# Designing a nanobody against an ADF-H domain

A methionine projects from a helix of the target, an ADF-H domain-containing protein from Dikarya. The nanobody's site spans this helix, a strand tyrosine, a nearby loop and the N-terminal segment. All structures and binding effects here are computed, not measured.

Target: MSSNLYTFSSVVLSNIKKFRFESIKSDSLQASIYKINKDSYEIEQEEIDDDDDIDSVELLVEELPDNQPRYIILSYPYKTNDNRLKTPLVLIYWIPPTTSQQYKMLYAGAVEIFRDKAGVNKLIKIEDEEEFESLDELIKD

Starting nanobody: DVQLVESGGGLVQPGGSLRLSCAASESLSNLKIMAWYRQGPGEQRELVAVIFIGGTGNYADSVKGRFTISRDNAKNMVYLLMSNLRPEDTAVYYCNRLFGDPWGQGTQVTVSS

Computed backbone of the complex, before any changes:
């Protein structure tokens, strides 16, 4: 029905799968950021400089545009009160308040297929930078 | 290049209805997400409604509940049914794909006040 509307290259799908498997092994926060090409409707991975790996929420926020949405796959390692390491994977759906109606509609149309392709169950919608301050509680709840 | 031709505009009284039509020169399945935009005097063009390939529509808050977007893929037509029209709906209405370029001439809708 709508499977041909938004496209994923085999490279992007492979990178998502690799991210999911490698994040299990790490006790450091990791994130990968995705955008939709407005002309082709292709899902693209955001390029991050080699020396600027995202290893904190603060660095993640710095990489996000203030006027366009993004999808973020986030690995959020933490230790429980009984000192066990957990590495949940979440999908962050970033929709900043100055997003145009066109971009809102574009990303709303793809969020479910992205969630399916990413293989991530937990979705957190974030609409302003302040909401990242509550991310710890949103993930652990 | 895809050609999109808007029609069905006109002069209507407040509370009235109009149905706008958009004829596409190629298959709507190739155009994917279709939209209606409008531009009032001295204003920037704004998105009014979108319709996905599967027929699901989505609307700007200002027109929710009053406008209905639809598509007939067999006829390569997109429609905008406008009900309960208000003077602030006065604009040139354009059909395009989402983020599309170039634009047709549009069709003028004037709601008399």
């Amino acid at each position: 029905m709508s499977s041909n509307l938004y496209t994923f290259s085999s490279v992007v799908l492979s990178n998502i799968k690799k991210f999911r498997f490698e994040s299990i092994k790490s006790d450091s926060l990791q994130a990968s950021i995705y955008k939709i090409n407005k002309d082709s409707y292709e899902i693209e991975q955001e390029e991050i400089d080699d020396d600027d790996d995202i290893d904190s929420v603060e660095l993640l926020v710095e990489e996000l545009p203030d006027n366009q949405p993004r999808y973020i796959i986030l690995s959020y390692p933490y230790k429980t009160n009984d000192n066990r390491l957990k590495t949940p994977l979440v999908l962050i759906y970033w929709i900043p308040p100055t997003t145009s109606q066109q971009y809102k509609m574009l990303y709303a149309g793809a969020v479910e297929i992205f969630r399916d392709k990413a293989g991530v169950n937990k979705l957190i919608k974030i609409e302003d930078e302040e909401e990242f301050e509550s991310l710890d509680e949103l993930i652990k709840d | 290049d895809v050609q999109l031709v808007e029609s069905g505009g006109g002069l209507v009284q407040p509370g009235g209805s109009l149905r706008l039509s958009c004829a596409a020169s190629e298959s709507l399945s190739n155009l994917k997400i279709m939209a209606w935009y409008r531009q009032g005097p001295g204003e920037q063009r704004e998105l009014v409604a979108v319709i996905f390939i599967g027929g699901t529509g989505n609307y700007a808050d200002s027109v929710k509940g009053r406008f209905t977007i639809s598509r007939d893929n067999a006829k390569n037509m997109v429609y905008l049914l406008m009900s309960n029209l208000r003077p602030e709906d006065t604009a040139v209405y354009y059909c395009n794909r989402l983020f599309g370029d170039p634009w047709g001439q549009g069709t003028q809708v004037t709601v008399s006040s």

Numbering is sequential along each chain, without an antibody scheme. Each mutant is made from the best binder so far, the baseline, and compared with it.

## CDR1 and CDR3 on either side of target Tyr41

Q: What follows from changing lysine 32 to valine, isoleucine 33 to methionine and phenylalanine 99 to aspartate?

A: Predicted affinity falls sharply, with no reliable pose. Binder Lys32 and Ile33 originally rest on target Leu5 and Tyr41, and Phe99 on target Lys38, Gln102, Tyr103 and Leu106. Aspartate probably suits that partly hydrophobic pocket poorly, though its effect is not isolated.

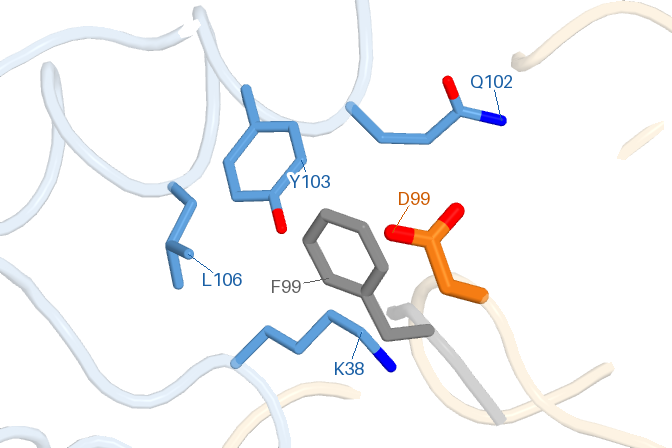
Phenylalanine 99 to aspartate, with the old side chain gray, the new orange, and target Lys38, Gln102, Tyr103 and Leu106 blue. In every panel, a dashed line is a polar contact in that particular model; the text counts only contacts that most of the models share.

Q: What about arginine 97 to tyrosine with phenylalanine 99 to methionine?

A: The pair is computed to be strongly unfavorable, and its placement is uncertain. The binder gives up a positive charge grazing target Asp39 and the ring in the pocket; either loss could matter.

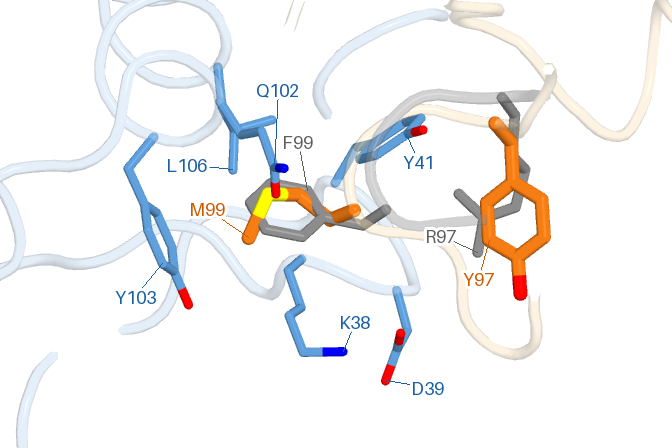
Arginine 97 to tyrosine and phenylalanine 99 to methionine, near target Asp39 and Tyr103.

Q: How does lysine 32 to phenylalanine fare?

A: Predicted affinity rises, making this the baseline. Lysine packs against target Leu5 and Tyr41 and hydrogen-bonds to the Leu5 backbone. Phenylalanine lies against target Leu5 and Tyr6, its backbone bonding to target Asn4. Binder Ile33 leaves Leu5, but the ring plausibly covers this nonpolar patch better.

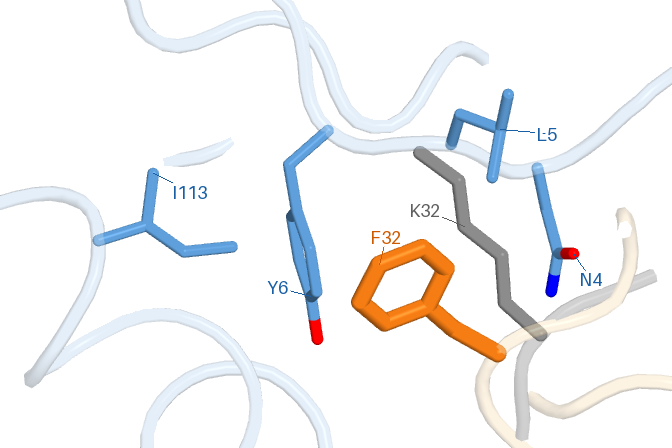
Lysine 32 to phenylalanine beside target Asn4, Leu5 and Tyr6, with the old binder overlaid on the new pose.

## The helix face and the N-terminal segment

Q: What does asparagine 58 to aspartate do?

A: Predicted affinity holds about level, and the baseline stays. These similarly sized side chains both touch target Met105, and the charge appears tolerated.

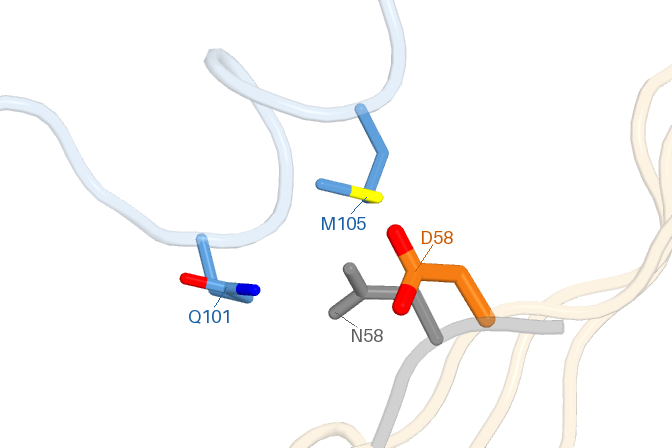
Asparagine 58 to aspartate beside target Gln101 and Met105.

Q: What happens with leucine 31 to phenylalanine and phenylalanine 32 to lysine?

A: Predicted affinity falls steeply. Binder Leu31 brushes target Ser3 and Asn4, whereas Phe31 finds no stable partner. Lys32 returns to target Leu5 and Tyr41, giving up Asn4 and Tyr6. The pose shifts: binder Ile33 and Phe52 reach Leu5, but binder Leu98 loses target Met105 and its backbone hydrogen bond to Tyr41, which may explain part of the cost.

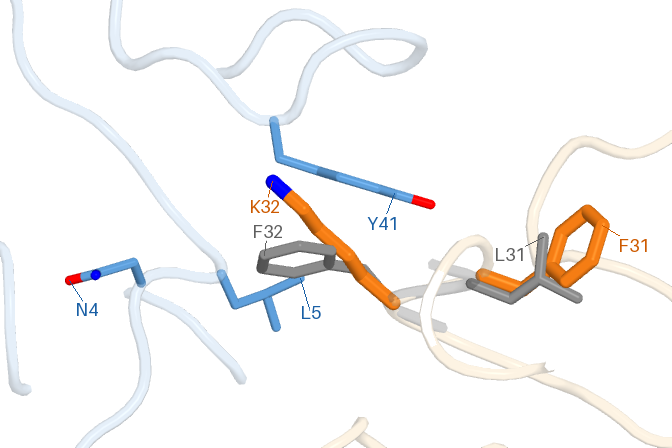
Leucine 31 to phenylalanine and phenylalanine 32 to lysine near target Asn4, Leu5 and Tyr41, with the old binder overlaid on the new pose.

Q: And leucine 31 to isoleucine with leucine 98 to isoleucine?

A: This mutant is computed to be highly unfavorable, with no dependable pose. Binder Leu98 normally bonds to target Tyr41 and fits against target Gln102, Met105 and Leu106. Branching nearer the backbone may spoil that fit, although position 31 could contribute.

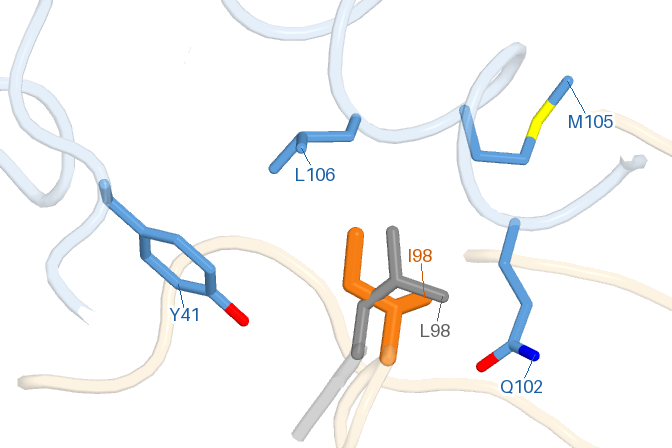
Leucine 98 to isoleucine among target Tyr41, Gln102, Met105 and Leu106.

Q: What comes of leucine 31 to tyrosine, leucine 98 to isoleucine and phenylalanine 99 to tryptophan?

A: Predicted affinity falls far below the baseline. Reshaping both CDR3 residues that meet target Leu106 may crowd the helix, but the mutant's pose is too uncertain to tell.

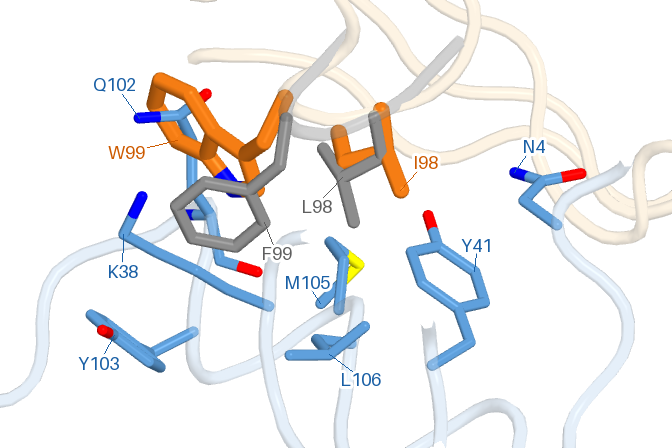
Leucine 98 to isoleucine and phenylalanine 99 to tryptophan, overlaid on the earlier pose near target Tyr41, Tyr103 and Leu106.

Q: How do leucine 31 to asparagine and asparagine 58 to phenylalanine fare?

A: They are computed to be favorable, and both enter the baseline. Position 31 moves its light touch from target Ser3 and Asn4 to Leu5 and Tyr41, while position 58 stays on target Met105. Binder Ile33 gains target Tyr6, binder Arg97 hydrogen-bonds to the target Lys38 backbone, and the binder's Phe99 backbone bonds to target Gln102, which binder Leu98 leaves. The benefit may be indirect, and neither change can claim it alone.

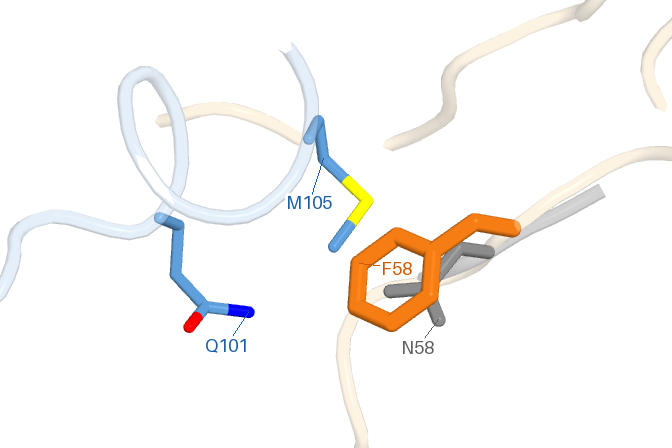
Asparagine 58 to phenylalanine beside target Gln101 and Met105.

Q: What about phenylalanine 52 to tryptophan with arginine 97 to methionine?

A: Predicted affinity falls heavily, and no credible pose emerges. Binder Phe52 lies against target Met105 and Gly109, where tryptophan may be too large. Methionine also cannot replace arginine's hydrogen bonds to the target backbone at Lys38 and Asp39.

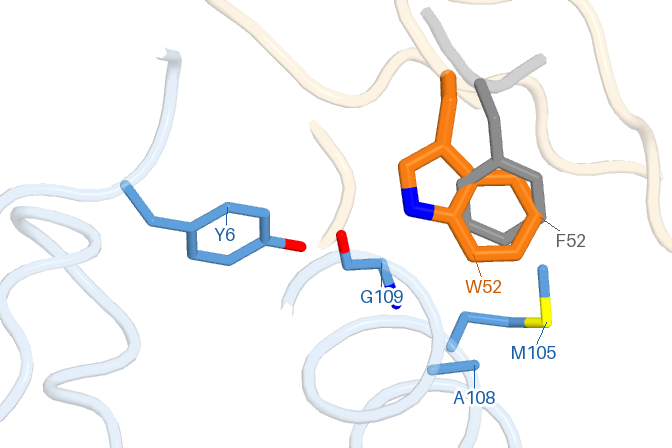
Phenylalanine 52 to tryptophan near target Met105, Ala108 and Gly109.

Q: What does asparagine 30 to serine do?

A: It is computed to be roughly neutral and is not kept. Either residue only skims target Leu5.

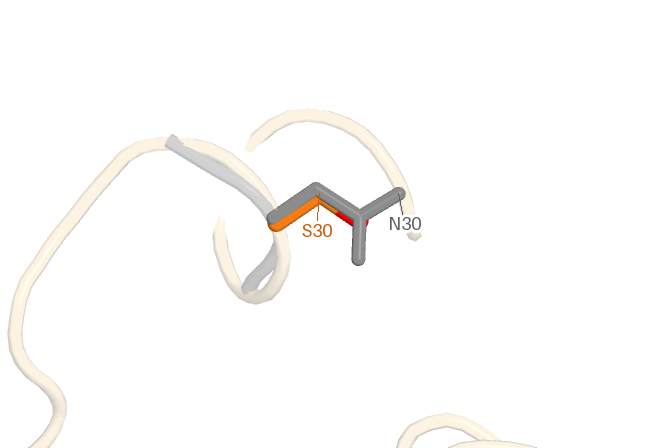
Asparagine 30 to serine, with no target residue near enough to draw.

Q: How does phenylalanine 52 to leucine fare?

A: Predicted affinity falls sharply. Leucine fails to hold the ring's contacts with target Met105 and Gly109, and binder Arg97 loses its bond to target Lys38. Glycine leaves a shallow hollow on a helix, which phenylalanine probably fills better than the shorter leucine.

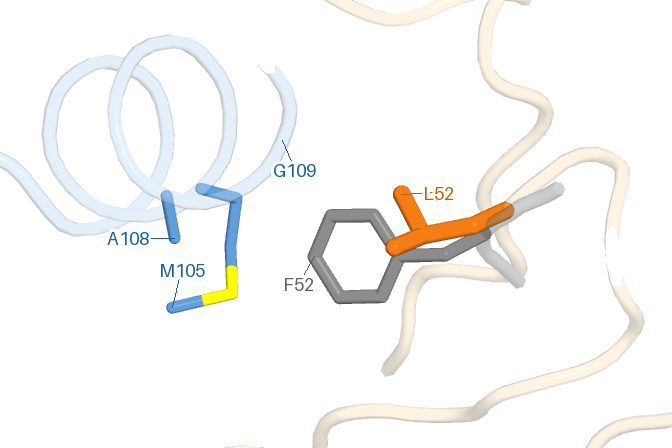
Phenylalanine 52 to leucine near target Met105, Ala108 and Gly109.

## The CDR3 pocket and the interface rim

Q: What follows from phenylalanine 99 to tyrosine?

A: The change is computed to be unfavorable. Tyrosine retains the pocket contacts and adds hydrogen bonds to target Ser100 and the target Tyr103 backbone, so contacts alone do not explain the loss. Stripping water from the hydroxyl may cost more than those bonds repay.

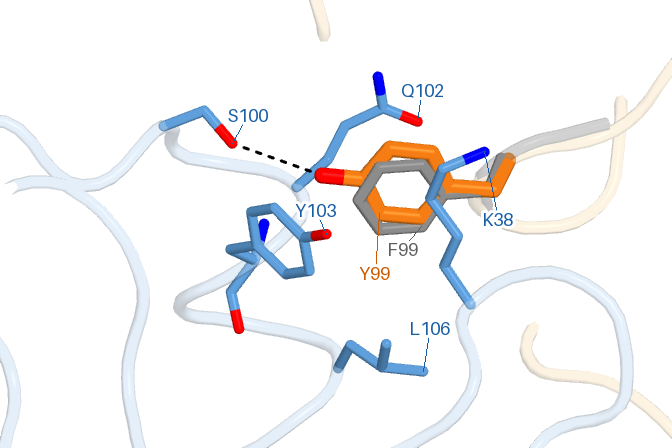
Phenylalanine 99 to tyrosine among target Lys38, Ser100, Gln102, Tyr103 and Leu106.

Q: And isoleucine 33 to leucine with phenylalanine 99 to tryptophan?

A: Predicted affinity falls a long way, leaving the pose unresolved. Leucine may disturb binder Ile33's fit against target Tyr6 and Tyr41, or tryptophan may overfill the pocket.

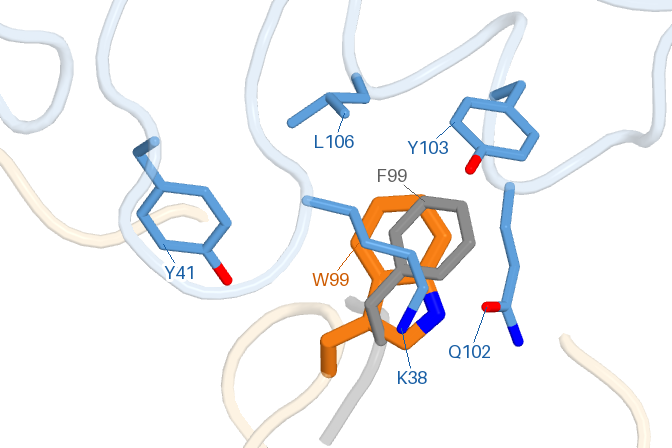
Phenylalanine 99 to tryptophan among target Lys38, Gln102, Tyr103 and Leu106.

Q: What comes of asparagine 30 to serine, isoleucine 33 to phenylalanine and phenylalanine 99 to leucine?

A: Together they are computed to be strongly unfavorable. Ser30 still grazes target Leu5, Phe33 adds packing there, and Leu99 stays in the pocket without the backbone bond to target Gln102. Binder Arg97 trades its backbone bond to target Asp39 for a salt bridge. Binder Phe58 and Leu98 gain helix contacts, but Phe52 loses target Gly109. The new contacts apparently cannot replace the original fit.

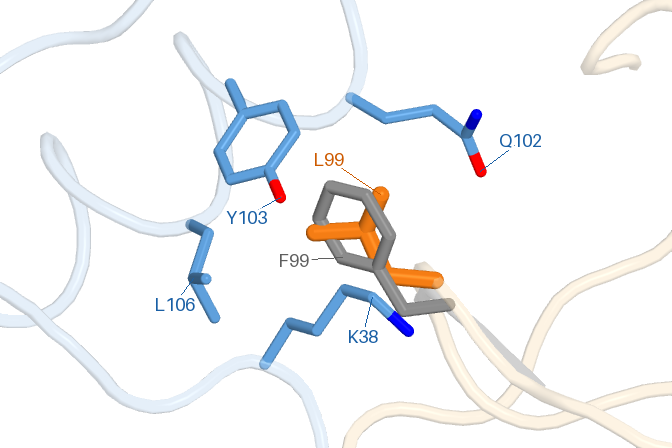
Phenylalanine 99 to leucine among target Lys38, Gln102, Tyr103 and Leu106.

Q: What happens with serine 29 to phenylalanine, isoleucine 53 to leucine and phenylalanine 58 to asparagine?

A: Predicted affinity rises, and all three changes carry forward. Position 29 still lacks a lasting contact, 53 still meets target Ser3 and Leu5, and 58 still touches target Met105. Binder Leu47 and Leu98 gain target Gln102, while Ile33 loses target Tyr6. These small differences do not reveal which change helps.

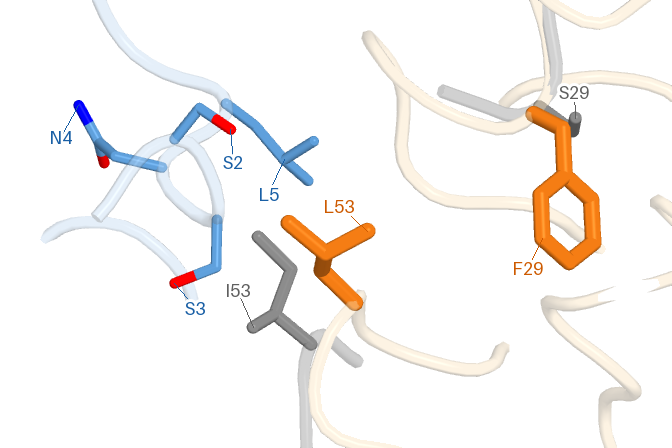
Serine 29 to phenylalanine and isoleucine 53 to leucine, with target Ser2 through Leu5.

Q: How do leucine 53 to asparagine, arginine 97 to histidine and phenylalanine 99 to tyrosine fare?

A: Predicted affinity falls greatly, with no trustworthy pose. Asparagine puts a polar group where leucine meets target Leu5, histidine may not reach the target backbone at Lys38 and Asp39, and tyrosine is already computed to be unfavorable alone.

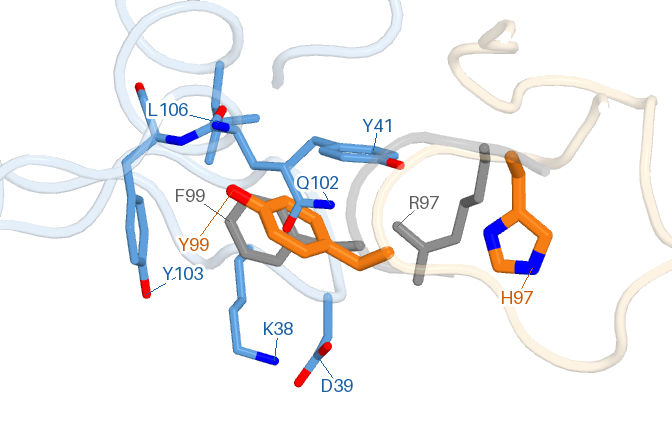
Arginine 97 to histidine and phenylalanine 99 to tyrosine, near target Lys38, Asp39 and Tyr103.

## The whole interface

The best design combines serine 29 to phenylalanine, leucine 31 to asparagine, lysine 32 to phenylalanine and isoleucine 53 to leucine. Its predicted affinity is far above the starting design's, and its interface is confidently modelled.

Best design: DVQLVESGGGLVQPGGSLRLSCAASESLFNNFIMAWYRQGPGEQRELVAVIFLGGTGNYADSVKGRFTISRDNAKNMVYLLMSNLRPEDTAVYYCNRLFGDPWGQGTQVTVSS

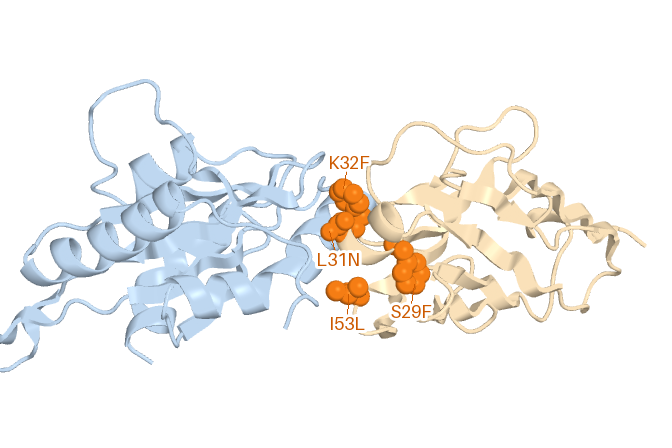
The final complex, with the target pale blue, the binder pale orange and side chains that differ from the start as orange spheres.

The predictions favor a hydrophobic binder surface against the target helix: Phe52 over target Gly109, Leu98 against target Met105 and Leu106, and Phe99 between target Lys38 and Tyr103. Binder Arg97 anchors the adjacent loop through hydrogen bonds, though neither it nor Leu98 is tested alone. Binder Tyr37, Leu47 and Val50 also meet the helix and are never varied.

Toward target Leu5 and Tyr41, the predictions favor phenylalanine over lysine at binder position 32, which ends up alongside Ile33 on Tyr41, with binder Leu53 on Leu5. Binder positions 30 and 58 appear tolerant. The clearest changes to avoid are leucine at 52 and tyrosine at 99; every mutant that replaces Phe99 loses predicted affinity, even when it gains hydrogen bonds.